Nanobody edits against a DUF937 domain-containing protein

The target was a DUF937 domain-containing protein from Acetobacteraceae.

Target sequence: MTESNFFTRAGDFLTGATGDHSGLITVLNEILGPITRKDQPTRLEARSKTPEVFDTVSQWQQQDKPPATTESMIRTLFSDAEIRRFSDETGLSAPAAMEILKVIVPLCARDRKRRQLRVPDEAT

Starting nanobody, numbered sequentially like the target: EVQLVESGGGLVQAGGSLRLFCAASGFFYHVLFSAWLRQAPGKRREWVALILSRGRTFYADSVKDRFTISRDNAKNTVSLQMNSLKPEDTAIYFCARLNRFLEFLWGQGTQVTVSS

Predicted structure:
């Protein structure tokens, strides 16, 4: 174990104003994968198995304040193993992890779409 | 520029009580939830209590029925009442908040030491 890992965590933890020091957004983004090009579906669009789910994800991506979603929607977009991974890696209990996912997944959809649209077109 | 500042930590005998407070130094708009976490030496960070914007609360099993998270919106503070304290509750306690921009704001922590 190196002291550099400890100092990095302590510094990140204490500065507080930048990025996700809790690991919530980091773990969710690792599960979802990298931002896709704007000519490709977003990762959440790709997970949408029905037109209704796709429409819901699309609405989140276009809204400034997408509301919290349902447990049913989270279980449609994520496997049980992925939900368990989020709980385990963040340290949240299973019930708290579900409530947090219901809140942050729509916001991540919005932010990931905004990031996708800002990616420059590939030249050659 | 907004900072969270924890206070109320200290040394207490097992079975005793402490109340922690978390104040913000400025506006932190659109808070989705507030939380208390703790970290003991050599252990990973642990979620202790969580309060959602609409008031629903969650607790770690190890503190359930002994700890109570509350929020005072007028004073922009969050508190943690800790009763029936045990030596295993010894840790640095941090408050945290998440806003709708997916930004976490963290305090620098307050030490709680529970002697047997």
């Amino acid at each position: 174990m190196t002291e550099s890992n400890f100092f990095t965590r302590a510094g990140d933890f204490l500065t507080g104003a930048t990025g996700d020091h809790s690991g919530l957004i980091t773990v969710l983004n690792e599960i979802l994968g990298p931002i896709t090009r704007k000519d490709q579906p977003t990762r959440l669009e790709a997970r949408s198995k029905t037109p209704e789910v796709f429409d819901t994800v699309s609405q989140w991506q276009q809204q400034d304040k997408p509301p919290a979603t349902t447990e049913s929607m989270i279980r449609t977009l994520f496997s049980d193993a992925e939900i368990r991974r989020f709980s385990d890696e963040t340290g949240l209990s299973a019930p708290a992890a579900m409530e947090i996912l219901k809140v942050i997944v729509p916001l991540c959809a919005r932010d990931r779409k905004r990031r996708q649209l800002r990616v420059p077109d590939e030249a050659t | 520029e907004v900072q969270l500042v924890e206070s109320g930590g200290g040394l207490v005998q097992a079975g005793g009580s402490l109340r922690l407070f978390c104040a913000a130094s400025g506006f932190f708009y659109h808070v989705l939830f507030s939380a208390w976490l703790r970290q003991a030496p050599g252990k990973r960070r642990e979620w202790v209590a969580l309060i959602l914007s609409r008031g629903r609360t969650f607790y770690a099993d190890s503190v359930k029925d002994r700890f109570t998270i509350s929020r005072d919106n007028a004073k922009n503070t969050v508190s943690l009442q800790m009763n029936s304290l045990k030596p295993e509750d010894t840790a640095i306690y941090f408050c945290a908040r998440l806003n709708r921009f997916l930004e976490f704001l963290w305090g620098q922590g307050t030490q709680v030491t529970v002697s047997s």

All structures and outcomes here are computed predictions, not measurements.

The first mutant carried the binder edits Phe58Gly/Leu102Ile/Phe104Asp, and its predicted binding was looser than the start's. No reliable complex emerged. Phe58 in CDR2 had covered target Pro95, Ala96 and Glu99, while in CDR3, Leu102 had sat against target Ile25, Leu107 and Cys108, and Phe104 against target Ser22. Losing both rings probably removed useful surface. The start remained the working design, which only a predicted improvement would replace.

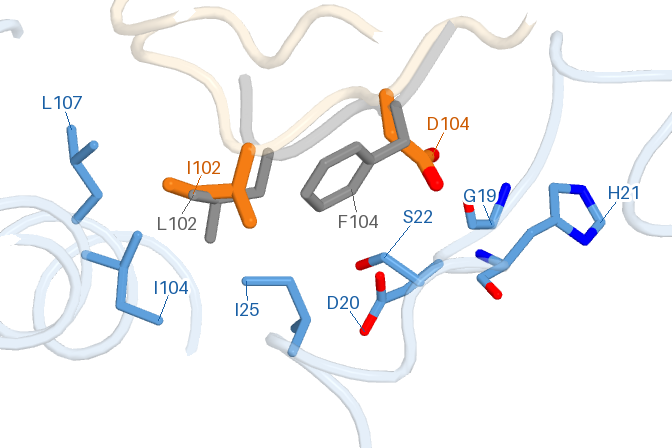
Leu102Ile/Phe104Asp overlaid on the earlier pose near target Ser22, Ile25 and Leu107, with old side chains gray, new ones orange and target residues blue. In every panel, a dashed line is a polar contact in that particular model; some don't hold up in repeat predictions, and the text doesn't count them.

Applied to the working design, Leu32Arg/Phe58Tyr/Phe101Pro/Phe104Arg disfavored binding in the model, and the binder's position was uncertain. Leu32 in CDR1 had rested on target Val103, an unlikely partner for a charged side chain. Phe101 had only grazed target Arg110 and Asp111, but proline there may have constrained CDR3.

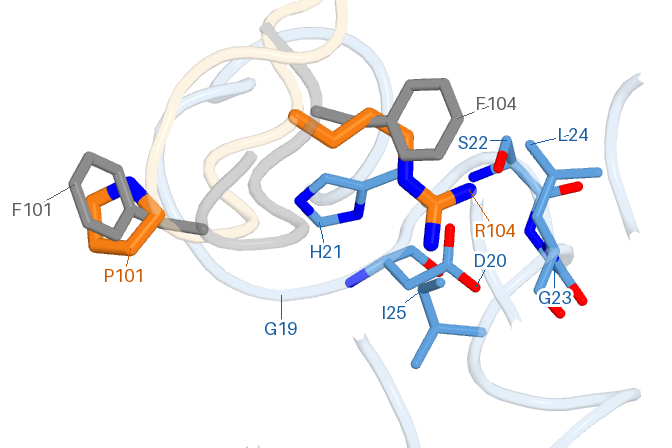
Phe104Arg/Phe101Pro overlaid on the earlier pose near target His21, Ser22 and Leu24.

With Phe33Leu/Leu50Phe/Leu52Val/Phe58Tyr installed, the nanobody was predicted to be an inferior binder, and it could not be placed reliably. Phe33 had contacted target Leu24 and Ile100, Leu50 had shared that isoleucine, and Leu52 had brushed it. Reshaping several neighbors together may have spoiled the fit, even though they stayed largely hydrophobic.

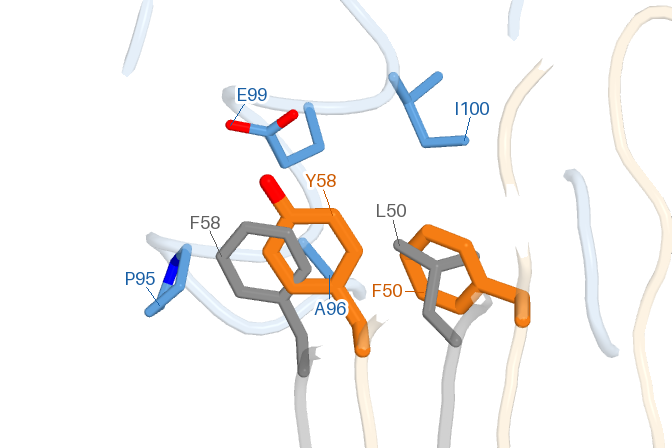
Phe58Tyr/Leu50Phe beside target Pro95, Ala96, Glu99 and Ile100.

The Arg100Asn/Leu105Thr mutant was predicted to engage the target more strongly than the working design did, and it took over that role. Arg100 in CDR3 had formed a salt bridge and a hydrogen bond with target Asp64 and lain against target Lys65, but its charge was close to both that lysine and target Arg110. In a shifted pose, Asn100 kept only the backbone hydrogen bond to target Arg110. Relief of repulsion plausibly outweighed the lost bridge. Position 105 had no consistent contact either way.

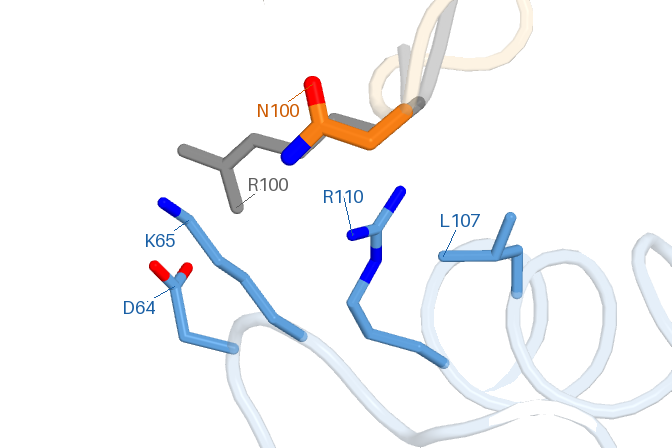
Arg100Asn among target Asp64, Lys65, Leu107 and Arg110.

The computed outcome of Leu50Met/Thr105Tyr was a large loss, with no trustworthy pose. A longer, more flexible methionine may have fitted target Ile100 less well than Leu50 had. Thr105 had made no lasting contact, but the bulky tyrosine could also have been responsible.

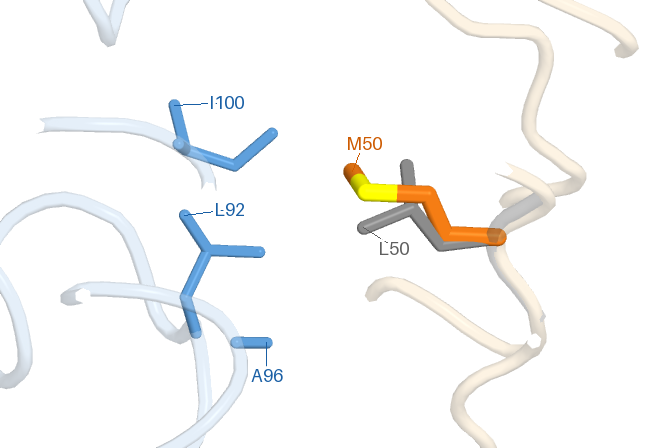
Leu50Met overlaid on the earlier pose near target Leu92, Ala96 and Ile100.

With His30Asp/Val31Ile/Arg56Lys/Phe101Tyr in place, predicted binding rose, and all these edits were carried forward. The pose moved, and where His30 in CDR1 had only skimmed target Lys65, Asp30 formed a salt bridge with it. Tyr101 added a faint contact with target Asp64, and position 31 stayed clear of the target. Lys56 in CDR2 gave up the packing and salt bridge that Arg56 had made with target Glu99. The new charge pair was a likely source of the gain, though it was not tested alone.

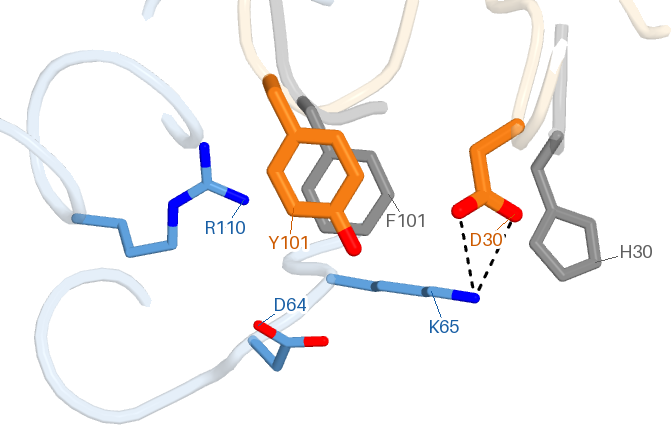
Phe101Tyr/His30Asp beside target Asp64, Lys65 and Arg110.

When Leu50Phe/Lys56Tyr/Leu102Phe was introduced, modelled binding became far looser and no dependable pose was found. Leu102 had nestled among target Ile25, Ile104, Leu107 and Cys108, and Leu50 against target Ile100. Rigid rings may have been too bulky at these sites, while Tyr56 removed a positive charge near target Glu99.

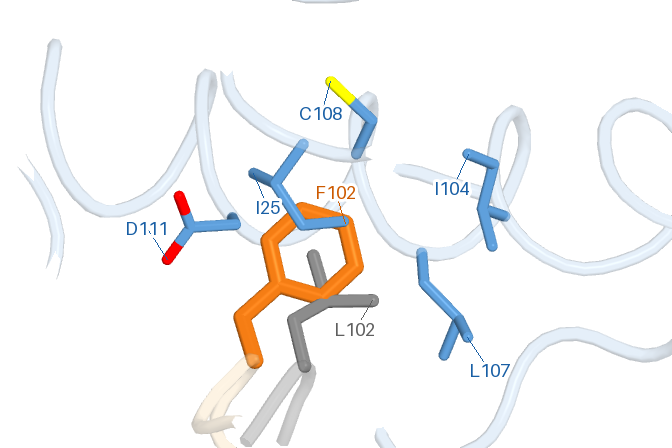
Leu102Phe among target Ile25, Ile104, Leu107, Cys108 and Asp111.

Applied to the working design, Leu32Phe/Leu52Ile/Phe58Trp/Phe104Met was predicted to disfavor binding strongly, and the binding mode was unresolved. The edits enlarged the side chains facing target Val103 and the target's Pro95 helix. They also removed the ring of Phe104, which had lain on target Ser22 while its backbone bonded to target Gly19. Hydrophobicity alone seemed insufficient without the matching shape.

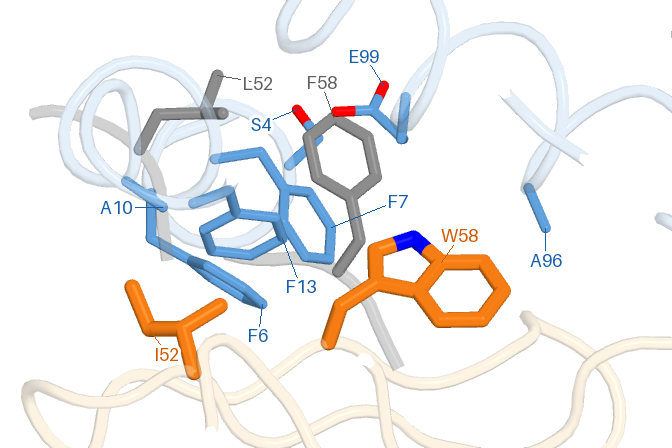
Phe58Trp/Leu52Ile shown with target Phe6, Phe13, Ala96 and Glu99.

With Asn100Glu/Phe104Leu/Thr105Leu installed, the model gave an inferior binder in a shifted pose. Asn100 had by then been touching target Lys65 and bonding to the backbone of target Asp64; Glu100 traded these contacts for a salt bridge with the lysine. Leu104 lost the contacts with target Gly19 and Ser22 and only brushed nearby residues, while Leu105 lost a faint touch on target Ala17 and Thr18. The added bridge apparently did not cover these losses.

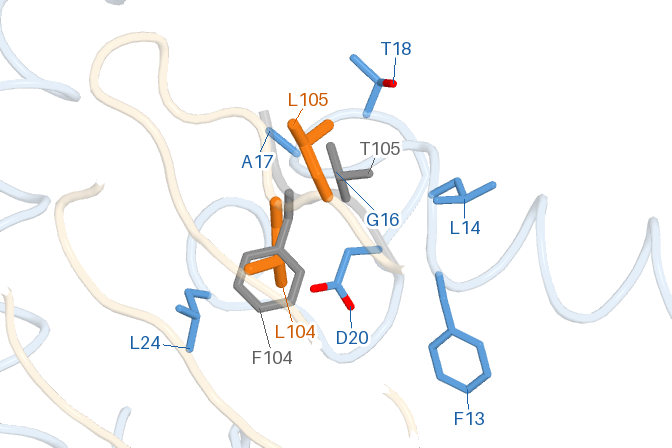
Phe104Leu/Thr105Leu near target Phe13, Gly16, Ala17, Thr18 and Asp20.

The Leu32Val/Asn100Ser/Thr105Leu mutant engaged the target more strongly in the prediction and became the working design. Val32 still rested on target Val103, and the restored Leu105 had no stable contact. Ser100 kept the backbone bond to target Arg110 but dropped asparagine's contacts with target Asp64 and Lys65. As the pose adjusted, Leu102 also left target Ile104. These contacts did not explain the gain, although smaller side chains may have let the loops settle better.

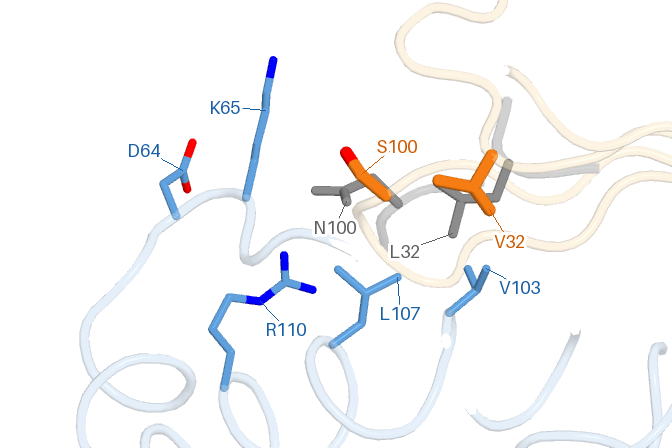
Asn100Ser/Leu32Val with target Asp64, Lys65, Val103 and Arg110.

The predicted outcome of Leu52Trp/Lys56Glu/Ser100Tyr/Phe104Leu was a large loss. Lys56 had formed a salt bridge with target Glu99 in the working design, whereas Glu56, probably repelled, made no lasting contact. Trp52 reached target Val103 and Tyr100 lay on target Lys65 and Leu107, but the binder shifted, taking Val32 off target Val103 and Phe58 off target Pro95. Leu104 also loosened its hold near target Ser22. The new bulk seemed to gain contacts at the expense of established ones.

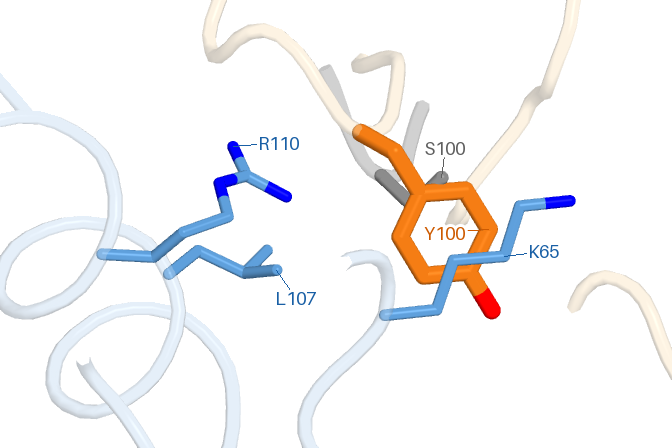
Ser100Tyr beside target Lys65, Leu107 and Arg110.

With Asp30Asn/Phe33Leu/Leu98His/Leu102Phe in place, computed binding fell sharply, leaving no credible pose. The edits removed the charge paired with target Lys65, shrank the side chain on target Leu24 and Ile100, put a polar ring near target Ile104, and enlarged Leu102. Any of these could have contributed.

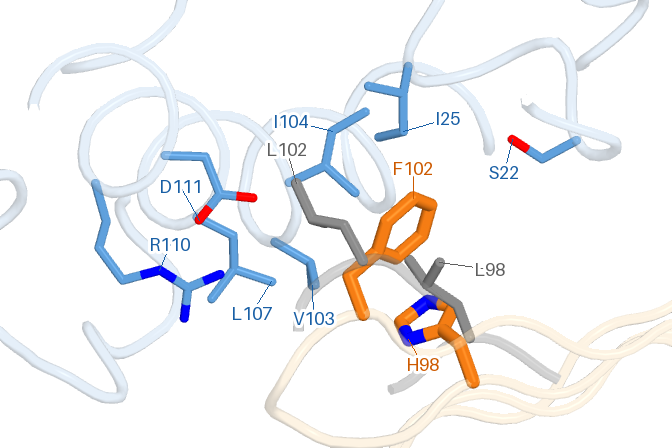
Leu102Phe/Leu98His overlaid on the earlier pose near target Ile25, Ile104 and Leu107.

When Arg54Ser/Glu103Gln was introduced, predicted binding tightened, and both edits were kept. Neither position, in CDR2 and CDR3 respectively, contacted the target consistently before or after, so the effect was presumably indirect. The pose changed: Phe104 moved from target Ser22 to Phe13, and framework Trp106 from target His21 to Phe6. These aromatic partners may have suited the binder's rings better than the polar ones had.

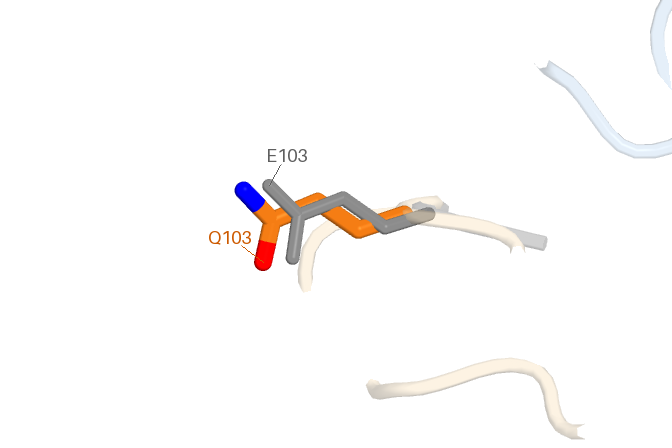
Glu103Gln, with no target residue near enough to draw.

Applied to the working design, Phe33Trp/Phe58Leu/Ala96Asn/Leu102Tyr strongly disfavored predicted binding. Trp33 exchanged target Ile100 for Ile104, and Leu58 exchanged target Pro95 for Ile100. Tyr102 kept leucine's partners, and position 96 remained out of contact. Framework Trp47 lost its packing on target Gly91 and its hydrogen bond to the backbone of target Thr90, turning to target Ser22 instead. Val32 also left target Val103, suggesting that the resized side chains had pushed the interface out of register.

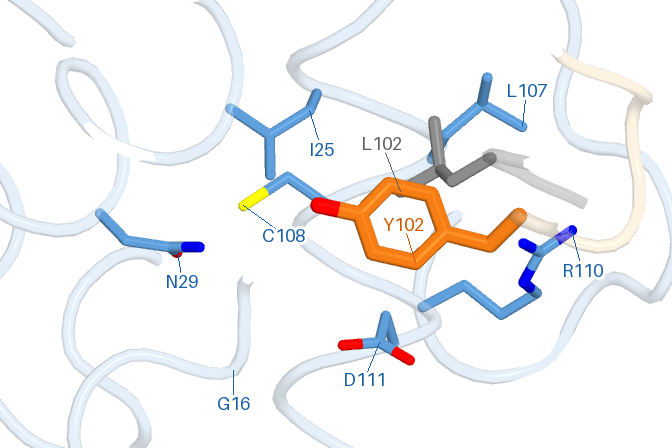
Leu102Tyr among target Ile25, Leu107, Cys108 and Asp111.

With Leu52Pro/Ser100Pro/Leu102Met/Leu105Met installed, the nanobody was modelled as a far inferior binder. Pro52 lost a light touch on target Ile100, Pro100 added contact with target Lys65, Met102 lost target Asp111, and Met105 stayed uninvolved. In the altered pose, Phe104 and Trp106 came away from target Phe13 and Phe6. The prolines may have bent the loops enough to break that aromatic packing.

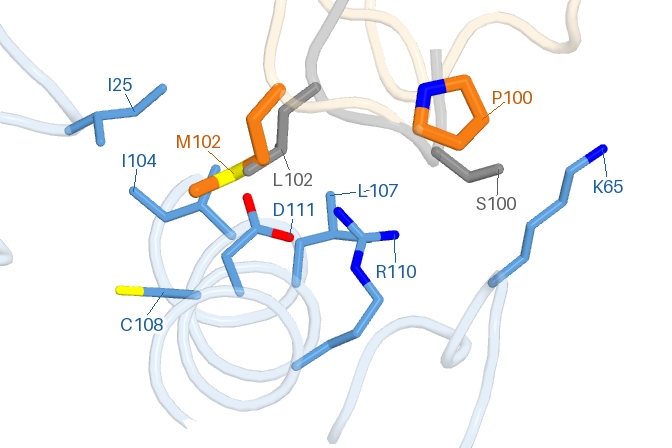
Leu102Met/Ser100Pro with target Ile25, Lys65, Leu107, Cys108 and Arg110.

The Phe33Tyr/Leu52Pro/Asn99Leu mutant was predicted to engage the target much less strongly, and its placement was unreliable. Tyr33 added a hydroxyl where phenylalanine had met the nonpolar target Leu24 and Ile100, which may have been costly to bury. Leu52 and Asn99 had made only glancing contacts, the latter with target Leu107, but could have supported loop shape.

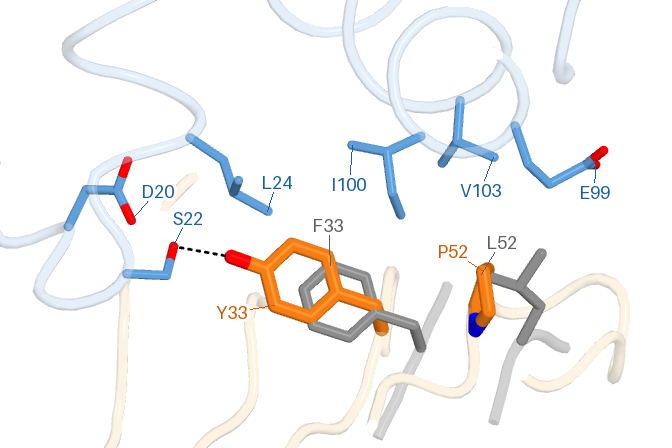
Phe33Tyr/Leu52Pro near target Leu24, Glu99, Ile100 and Val103.

The modelled outcome of Asp30Glu/Ser100Glu/Leu102Phe/Phe104His was a large loss. Glu30 kept the bridge to target Lys65, and Glu100 the backbone bond to target Arg110. Phe102, however, traded target Asp111 for Ile104, and His104 left target Phe13 for Leu14. The binder shifted, and Trp47 lost target Leu24, Thr90 and Gly91. Fresh contacts around target Leu14 and Thr15 apparently could not replace that anchor.

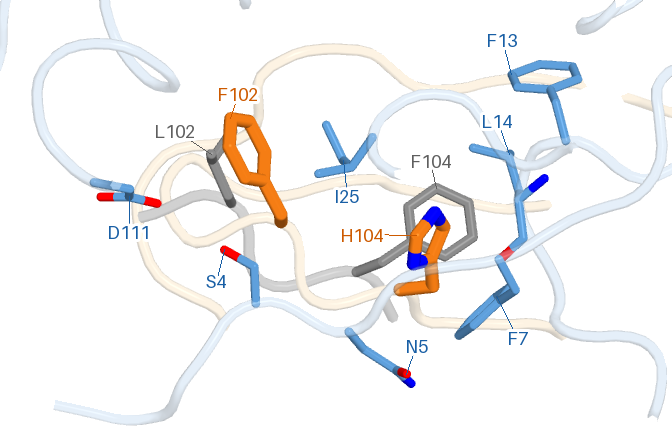
Leu102Phe/Phe104His with target Phe13, Leu14, Ile25 and Asp111.

With Asp30Ser/Ser100Asn/Tyr101Phe in place, predicted binding fell. Ser30 could not form the salt bridge with target Lys65. Tyr101 had come to lie on that lysine and hydrogen-bond to target Asp64, and Phe101, lacking the hydroxyl, kept neither contact. Asn100 preserved the backbone bond to target Arg110, while the shifted pose took Trp106 off target Phe6. The result supported a joint role for Asp30 and Tyr101 without separating them.

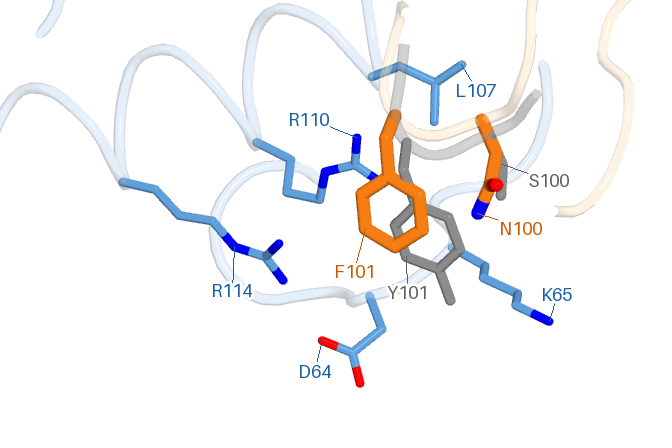
Tyr101Phe/Ser100Asn beside target Asp64, Lys65, Arg110 and Arg114.

The best design overall was the one reached with Arg54Ser/Glu103Gln. It differed from the start by His30Asp/Val31Ile/Leu32Val/Arg54Ser/Arg56Lys/Arg100Ser/Phe101Tyr/Glu103Gln, and was predicted to bind far better, with a confidently modelled interface.

Final sequence: EVQLVESGGGLVQAGGSLRLFCAASGFFYDIVFSAWLRQAPGKRREWVALILSSGKTFYADSVKDRFTISRDNAKNTVSLQMNSLKPEDTAIYFCARLNSYLQFLWGQGTQVTVSS

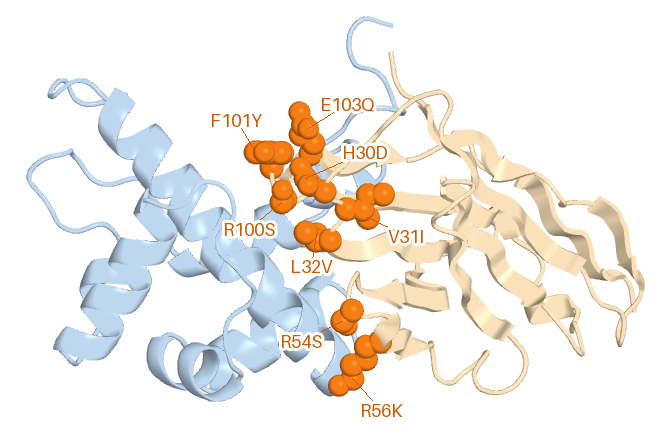
The final complex, with the target pale blue, the binder pale orange and side chains that differ from the start as orange spheres.

The predictions favored a closely fitted hydrophobic center. On the binder, this meant Phe33 and Leu50 against target Ile100, Phe58 on the target's Pro95 helix, Val32 on target Val103, and Leu102 among target Ile25, Leu107 and Cys108. Trp47 held target Leu24 and the Thr90 to Leu92 segment, while Phe104, Trp106 and framework Arg45 covered target Phe13, with Trp106 also reaching target Phe6. Every mutant that replaced Phe33, Leu50, Phe58, Leu102 or Phe104 lost predicted binding, though always alongside other edits.

Around that center, the predictions favored an acidic residue at binder position 30 for target Lys65, a basic one at 56 for target Glu99, and tyrosine at 101 for target Asp64. Position 100 did best with a small, neutral serine, since its bond to target Arg110 needed only the backbone. They argued against positive charge at 100, negative charge at 56, prolines in the contacting loops, and extra bulk that displaced the existing packing.